Interviewer: A phenylalanine sits on a strand at the heart of this site, in a probable molybdenum cofactor guanylyltransferase from Clostridium. The binder is a nanobody, and both chains are numbered sequentially.

The target is: MIKCSAIILAGGKSSRMNYNPKGLLKFKDKKFIDREIEALKDFSEIIISSNDERIDNEYKSFHIIKDIIKDIGPMGGFYSCLNEIKEEKSIIVSCDMPFLNRDILNKLGSINFEEDCLIPLVNGEIEPFCGVYKKKILKDIRKTIDDGNYSLRRFIKTLNVKFICIEDNNNFININTVEDYNNLLKEDK

The starting design is: QVQLVESGGGSVQAGGSLRLSCVASGDTVGRYIMGWFRQAPGKEREGVAALLPGSGIPYYADSVKGRFTVSLDNAKNTVYLQMNSLKPEDTALYYCAAAKEFTSRGDPFKYFAYWGQGTQVTVSA

The predicted pose of the binder on its target:
Amino acid sequence: MIKCSAIILAGGKSSRMNYNPKGLLKFKDKKFIDREIEALKDFSEIIISSNDERIDNEYKSFHIIKDIIKDIGPMGGFYSCLNEIKEEKSIIVSCDMPFLNRDILNKLGSINFEEDCLIPLVNGEIEPFCGVYKKKILKDIRKTIDDGNYSLRRFIKTLNVKFICIEDNNNFININTVEDYNNLLKEDK
Amino acid sequence: QVQLVESGGGSVQAGGSLRLSCVASGDTVGRYIMGWFRQAPGKEREGVAALLPGSGIPYYADSVKGRFTVSLDNAKNTVYLQMNSLKPEDTALYYCAAAKEFTSRGDPFKYFAYWGQGTQVTVSA
């Protein structure tokens, strides 16, 4: 059991994808959210951020949290869920990355660090939606929201960040658009 | 396996310039935090410059700011240290280094774990 909470950001509108919601999209007969739940099974708890009744109904056995502060994008789910974690830190993952594997997530969740957060550098680019965040930053999150900043990328620049280089080409693939998903499905065939 | 090979060291008069090169194995330069360290006789090894992959944001020791520039060429898997306005106190064995971890605050040189053999820089008064 890894002493780290896990938050799946499954909220948000699926207007970009013409599918609703993204966590319920499938590849090789597995839903994106089910893939992430399986990859996070060694974490002490899994919290699902959701504002969609379909997710709520299908995953009612999980701890599901709705946004306390609405209409501020993924920052809303991040804030609301981080407020509820039982551990001192939590990994956050987006349903946009269905191929994050258990070994990578376990590594990230098991690293001890003094910083405010641990953020992967994947092929030289930061990936804040697969990062580990200390609960202690809640006041900083609220302040940045109150100041009108809803960008997680901009917010982490205000923190003490530990970066870790990850050499992995395919586990961080984002599925953001209908074209991305259609291209993925071509590989299934 | 991260392998780092430095070159470009030598002797130069004060006020002169040198350019150090470090060739890295594989595609390390584009994927790792790259840096330069130096060790003068009788002193501890100290960080000189570091460069984040992707963003290319550099970090410099105060003693070299404005005189040294770190850069990289991904196509050649090479990181460079351009050293201008050299002083006798810059005399040291210069090491290329790489890290898989980096902190945005505090000591930016804390996590470097892969090292080259070093190249000597000697600056005459």

How do they meet?

Designer: Every structure and outcome here is a prediction, with nothing measured. The phenylalanine is the target's F163. The binder's CDR3 runs along that strand, making backbone hydrogen bonds from K100, F102 and S104 to target C165, F163 and V161. CDR1 and CDR2 lie around target L121, G124 and E167. In what follows, positions up to 111 are the binder's and higher ones are the target's.

Interviewer: Is binding preserved, improved or reduced following G30V/Y32N/R105Y, in CDR1 and CDR3?

Designer: Greatly reduced, by prediction. Originally G30 grazes target N123 and G124, Y32 hydrogen-bonds to E167, and R105 to the T158 backbone. The variant finds no reliable pose, so no single substitution can be blamed. The start remains the working design.

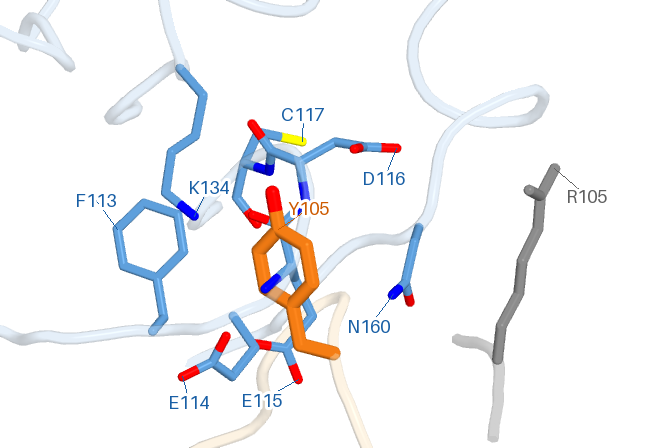
R105Y laid onto the earlier pose near target E115 and N160, with the old side chain gray, the new one orange and target residues blue. These views use one predicted model apiece and draw its polar contacts as dashes; the text follows the consensus of the predictions, so the two can differ.

Interviewer: Suppose someone swaps in F102H/R105T, both in CDR3. Is that an upgrade?

Designer: No, a predicted downgrade. H102 keeps its backbone bond and packing with target F163. T105 still touches N160 but loses L159 and the bond to T158, and binder T103 loses its bond to N160. Threonine may be too short for that loop, though the pair isn't separated.

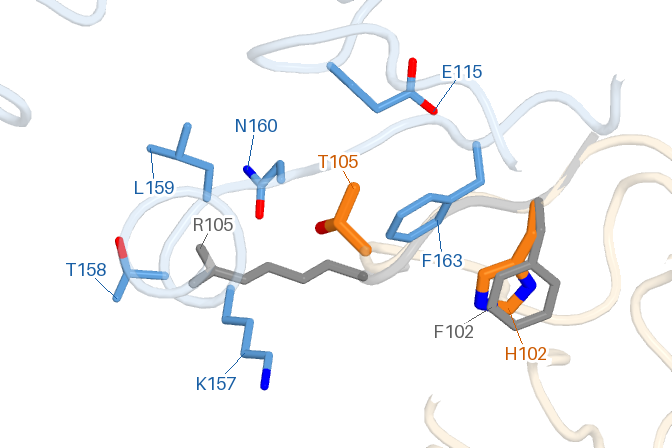
F102H/R105T with target F163, T158, L159 and N160.

Interviewer: How does I33Y/T103A, in CDR1 and CDR3, change affinity?

Designer: It probably lowers it sharply. I33 rests against target L121 and C165, whereas Y33 has no stable contact. A103 gives up threonine's bonds to E115 and N160 and only brushes the surface. I infer that the pair fits poorly, despite new packing on I164 and L121 from CDR3.

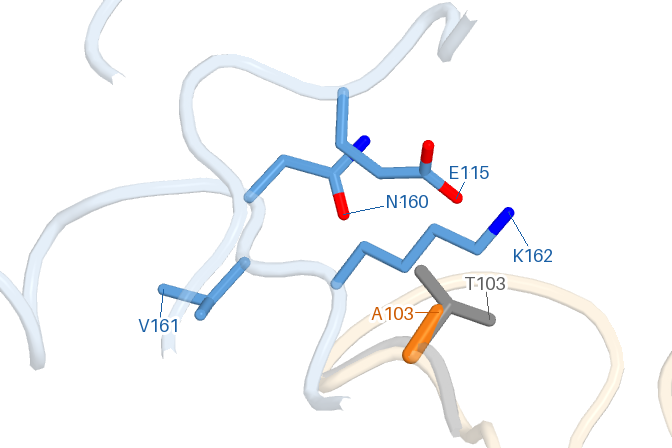
T103A with target E115, N160, V161 and K162.

Interviewer: Explain what R31D/F102L, in CDR1 and CDR3, does to binding.

Designer: It is predicted to impair binding severely. R31 lightly touches target N123 and C165, and F102 lies against F163, but the variant has no dependable placement. Aspartate might be unwelcome near the acidic E167, although that is conjecture.

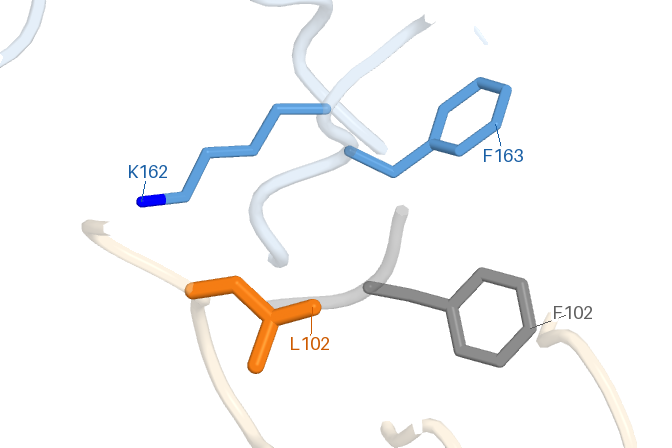
F102L laid onto the earlier pose, beside target K162 and F163.

Interviewer: Describe how the F102T variant binds compared with the working design.

Designer: About equally, in the model. Threonine keeps both the backbone bond and the packing with target F163, while binder Y111 gains a bond to K162 and T103 one to the V161 backbone. Position 102 apparently needs no aromatic ring, and threonine's branched shape generally suits strands. The working design keeps F102.

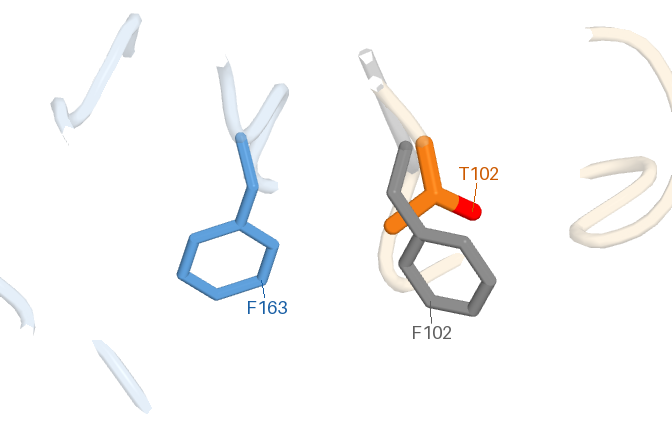
F102T against target F163.

Interviewer: Is binding preserved, improved or reduced following Y32F in CDR1?

Designer: Preserved, the prediction says. Removing the hydroxyl removes the hydrogen bond to target E167, leaving a ring that skims C165 and E167. That bond seems to be worth little, perhaps because water can replace it. Y32 stays.

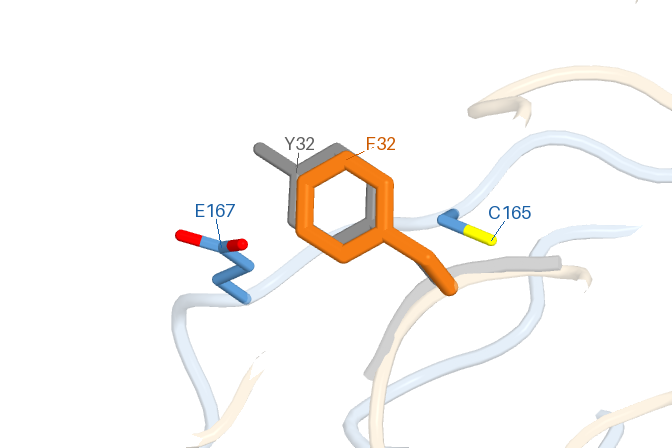
Y32F near target C165 and E167.

Interviewer: Would G30N/R105K be an upgrade?

Designer: No, more of a wash in the prediction. N30 only grazes target G124. Lysine, long and positive like arginine, keeps the bond to the T158 backbone and adds one to N160, though it leaves L159. Target E167 gains a salt bridge with binder K100 but also comes near the like-charged D27. These shifts may cancel, and neither substitution is kept.

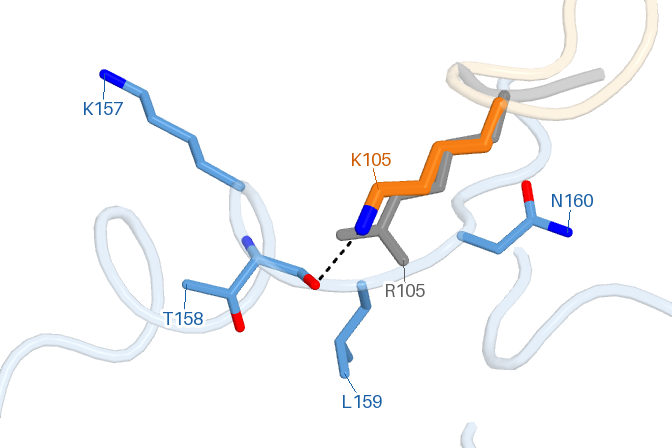
R105K beside target K157, T158, L159 and N160.

Interviewer: How does Y32H/F102V/R105M change affinity?

Designer: It probably lowers it greatly. The original residues meet target E167, F163 and the loop around T158, but no convincing complex emerges for the variant. Methionine cannot donate arginine's side-chain hydrogen bond, which is one possible cause.

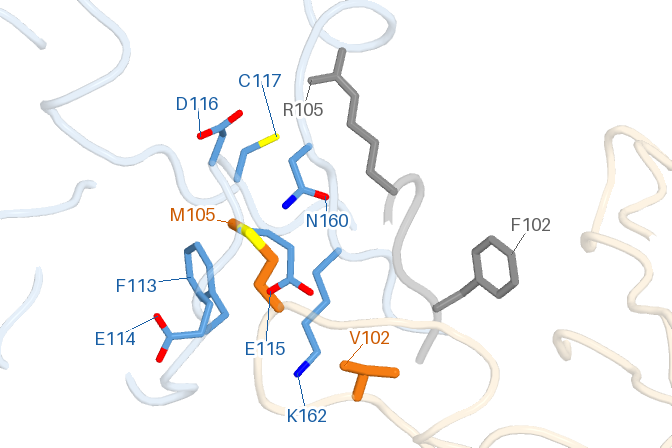
R105M and F102V laid onto the earlier pose, near target E115, N160 and K162.

Interviewer: What does Y32S/T103Y/R105H do to binding?

Designer: It badly impairs predicted binding. The side chains that bond to target E167, E115, N160 and T158 are replaced together, and no trustworthy pose remains. Tyrosine could be too bulky at 103, but there are no new contacts to check that against.

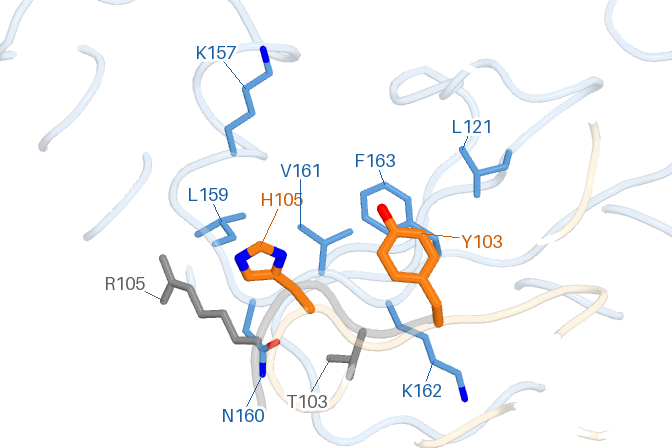
T103Y and R105H laid onto the earlier pose, near target L159, N160, K162 and F163.

Interviewer: How does the S104A variant, in CDR3, compare with the working design?

Designer: It is predicted to bind more weakly. Alanine keeps the backbone bond and packing with target V161, but loses the hydroxyl's bonds to the L159 and V161 backbone. Neighbouring T103 also lets go of N160. Alanine seems to remove support for this turn without offering enough in return, so S104 stays.

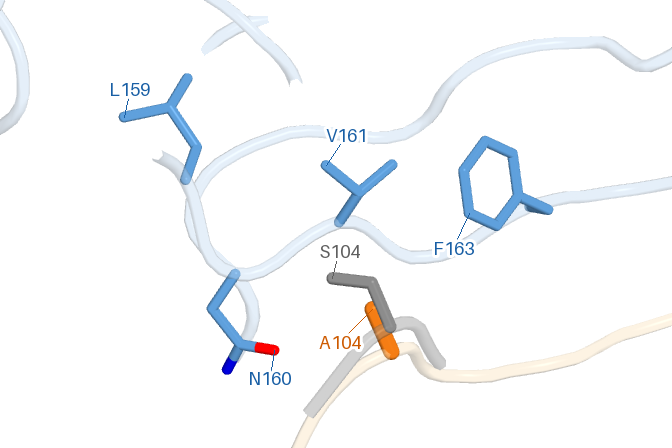
S104A with target L159, N160, V161 and F163.

Interviewer: Is binding preserved, improved or reduced following S55D/T103V, in CDR2 and CDR3?

Designer: Improved, by prediction. S55 hardly reaches target G124, whereas D55 forms a salt bridge with R153, despite sitting near the negative E125. V103, similar in shape to threonine, gives up the bonds to E115 and N160 but packs against E115 and K162. The salt bridge is a plausible contributor, though neither substitution is isolated. Both enter the working design.

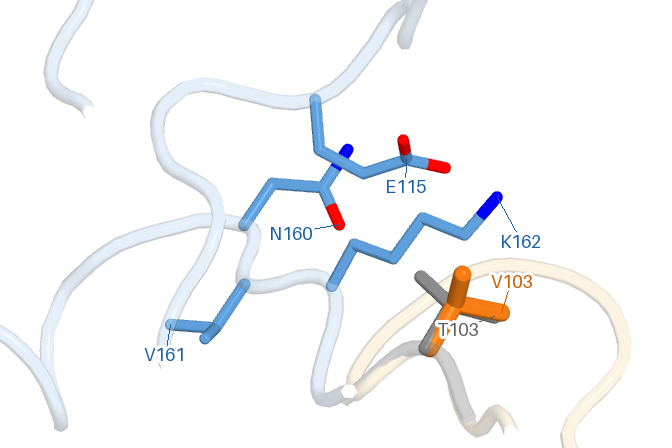
T103V among target E115, N160, V161 and K162.

Interviewer: Suppose someone swaps in R31F/F102Y/R105N. Is that an upgrade?

Designer: No, a large predicted downgrade. F31 keeps target N123 and adds E167, Y102 holds F163, and N105 trades the bond to T158 for one to N160. Elsewhere, binder I33 leaves L121, L52 leaves F163, and G54 loses its backbone bond to G124. That wider loosening may explain why the variant is dropped.

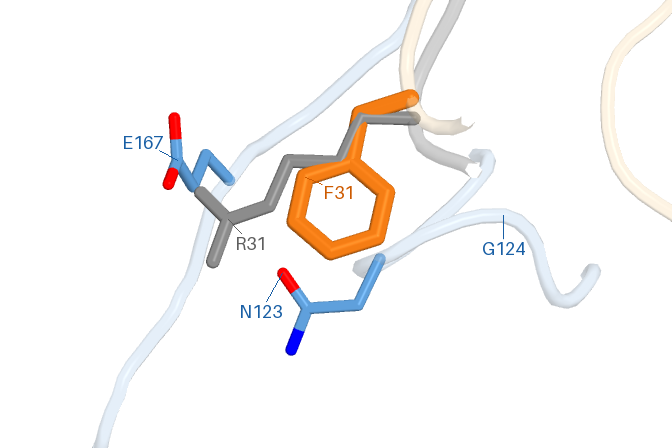
R31F near target N123, G124 and E167.

Interviewer: How does G30L in CDR1 change affinity?

Designer: It probably raises it. Glycine scarcely meets target N123 and G124, while leucine lies against both and makes a backbone bond to G124. Binder I33 regains C165 and L52 picks up L121, although R31 and P53 give up some packing. Leucine appears to fill space and seat the loop, and this time the substitution stands alone. L30 joins the working design.

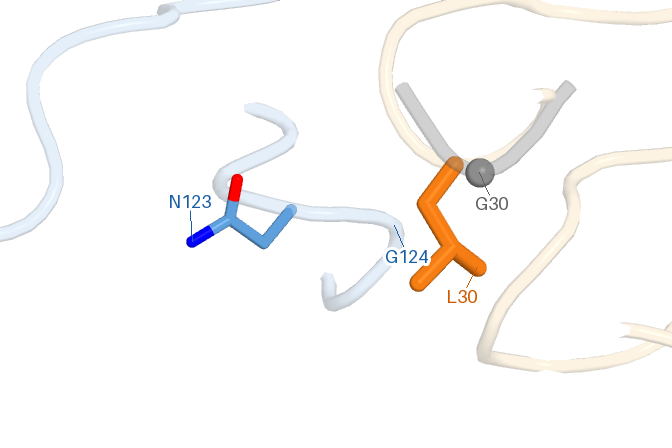
G30L against target N123 and G124.

Interviewer: Explain what L52I/P53T in CDR2 does to binding.

Designer: It is expected to impair binding heavily. I52 covers target L121 and F163 as leucine does, but T53 loses proline's contact with G124. Binder Y32 moves against that loop, while L30 loses N123 and its backbone bond. Proline's rigid ring may help hold this arrangement. The pair is not kept.

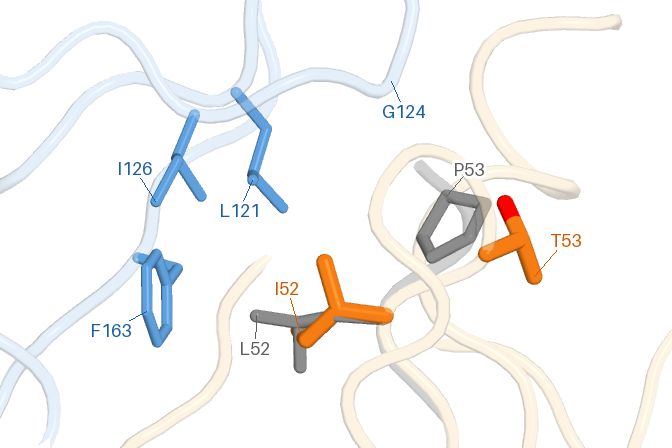
L52I/P53T near target L121, G124, I126 and F163.

Interviewer: Describe how the I33V/P53T variant binds compared with the working design.

Designer: More weakly, in the model. The shorter V33 keeps target C165 but loses L121, and T53 again makes no lasting contact. L30 suffers the same losses as before, despite new contacts elsewhere in CDR1. The repetition points toward P53T, without isolating it. I33 and P53 stay.

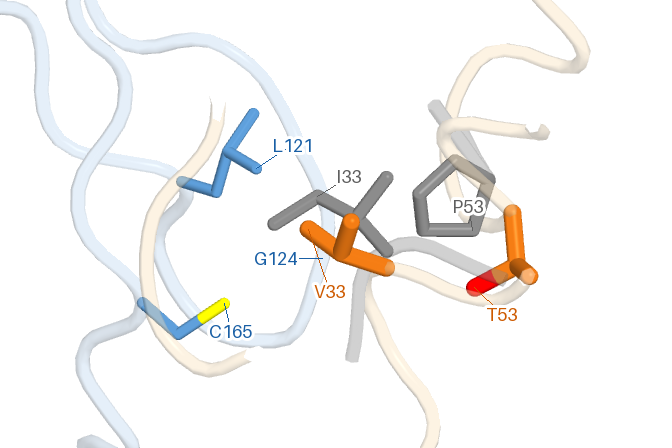
I33V/P53T near target L121, G124 and C165.

Interviewer: Is binding preserved, improved or reduced following L52I/G56R/S104P, in CDR2 and CDR3?

Designer: The prediction is improved. I52 retains target L121 and F163, and R56, like the glycine before it, has no persistent contact. P104 gives up serine's hydrogen bonds and instead rests on F163. Binder D55 gains a backbone bond to G124, and R105 one to the K157 backbone. Unlike alanine, proline may compensate by stiffening the turn and adding packing, but the credit can't be divided. All three are carried forward.

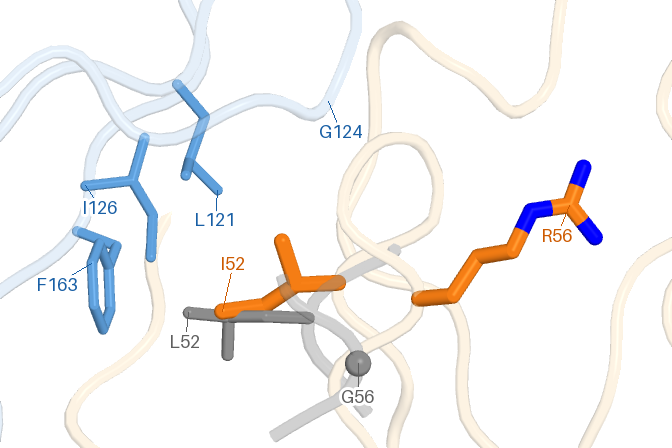
L52I and G56R near target L121, G124, I126 and F163.

Interviewer: Would L30R/R31E/I52P be an upgrade?

Designer: No, a steep predicted downgrade. In the working design L30 holds target N123 and G124, R31 lies against E167, and I52 covers L121 and F163. The variant has no credible pose. Glutamate could repel E167 and proline could distort CDR2, but both are inferences. The working design stands.

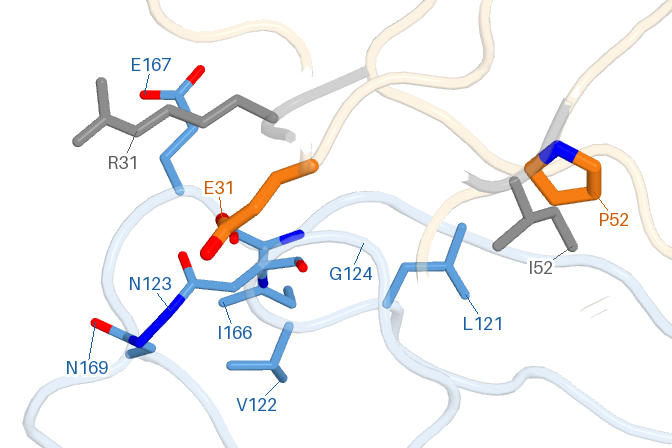
R31E and I52P laid onto the earlier pose, near target L121, N123, G124 and E167.

Interviewer: Which design comes out best overall?

Designer: The one carrying G30L/L52I/S55D/G56R/T103V/S104P. It has a confidently modelled interface and is predicted to bind far better than the start.

Its sequence is: QVQLVESGGGSVQAGGSLRLSCVASGDTVLRYIMGWFRQAPGKEREGVAALIPGDRIPYYADSVKGRFTVSLDNAKNTVYLQMNSLKPEDTALYYCAAAKEFVPRGDPFKYFAYWGQGTQVTVSA

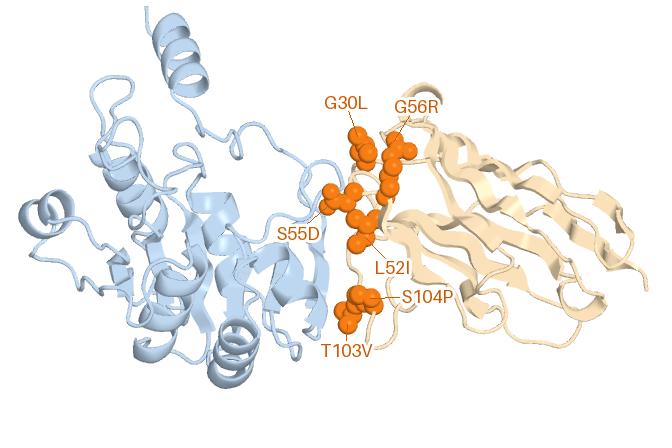
The whole final complex, with the target pale blue, the binder pale orange and side chains that differ from the start as orange spheres.

Interviewer: What does this target want from a binder?

Designer: The predictions favor a CDR3 paired with the target's strand, through backbone bonds from 100 and 102 to C165 and F163. Position 102 accepts phenylalanine or threonine, and E101 supplies a salt bridge to K162. Valine at 103 and proline at 104 do well in their combinations, while 105 seems to suit a long, positive side chain that reaches the T158 backbone.

They also favor aliphatic residues at 33 and 52 over target L121, C165 and F163. The G124 loop is held by leucine at 30, proline at 53 and the backbone of 54 and 55, with aspartate at 55 reaching R153. The hydroxyl at 32 appears dispensable.

The clearest thing to avoid is alanine at 104. Acidic residues at 31, tyrosine or valine at 33, threonine at 53 and uncharged residues at 105 also appear only in variants predicted to bind more weakly, though always alongside other substitutions.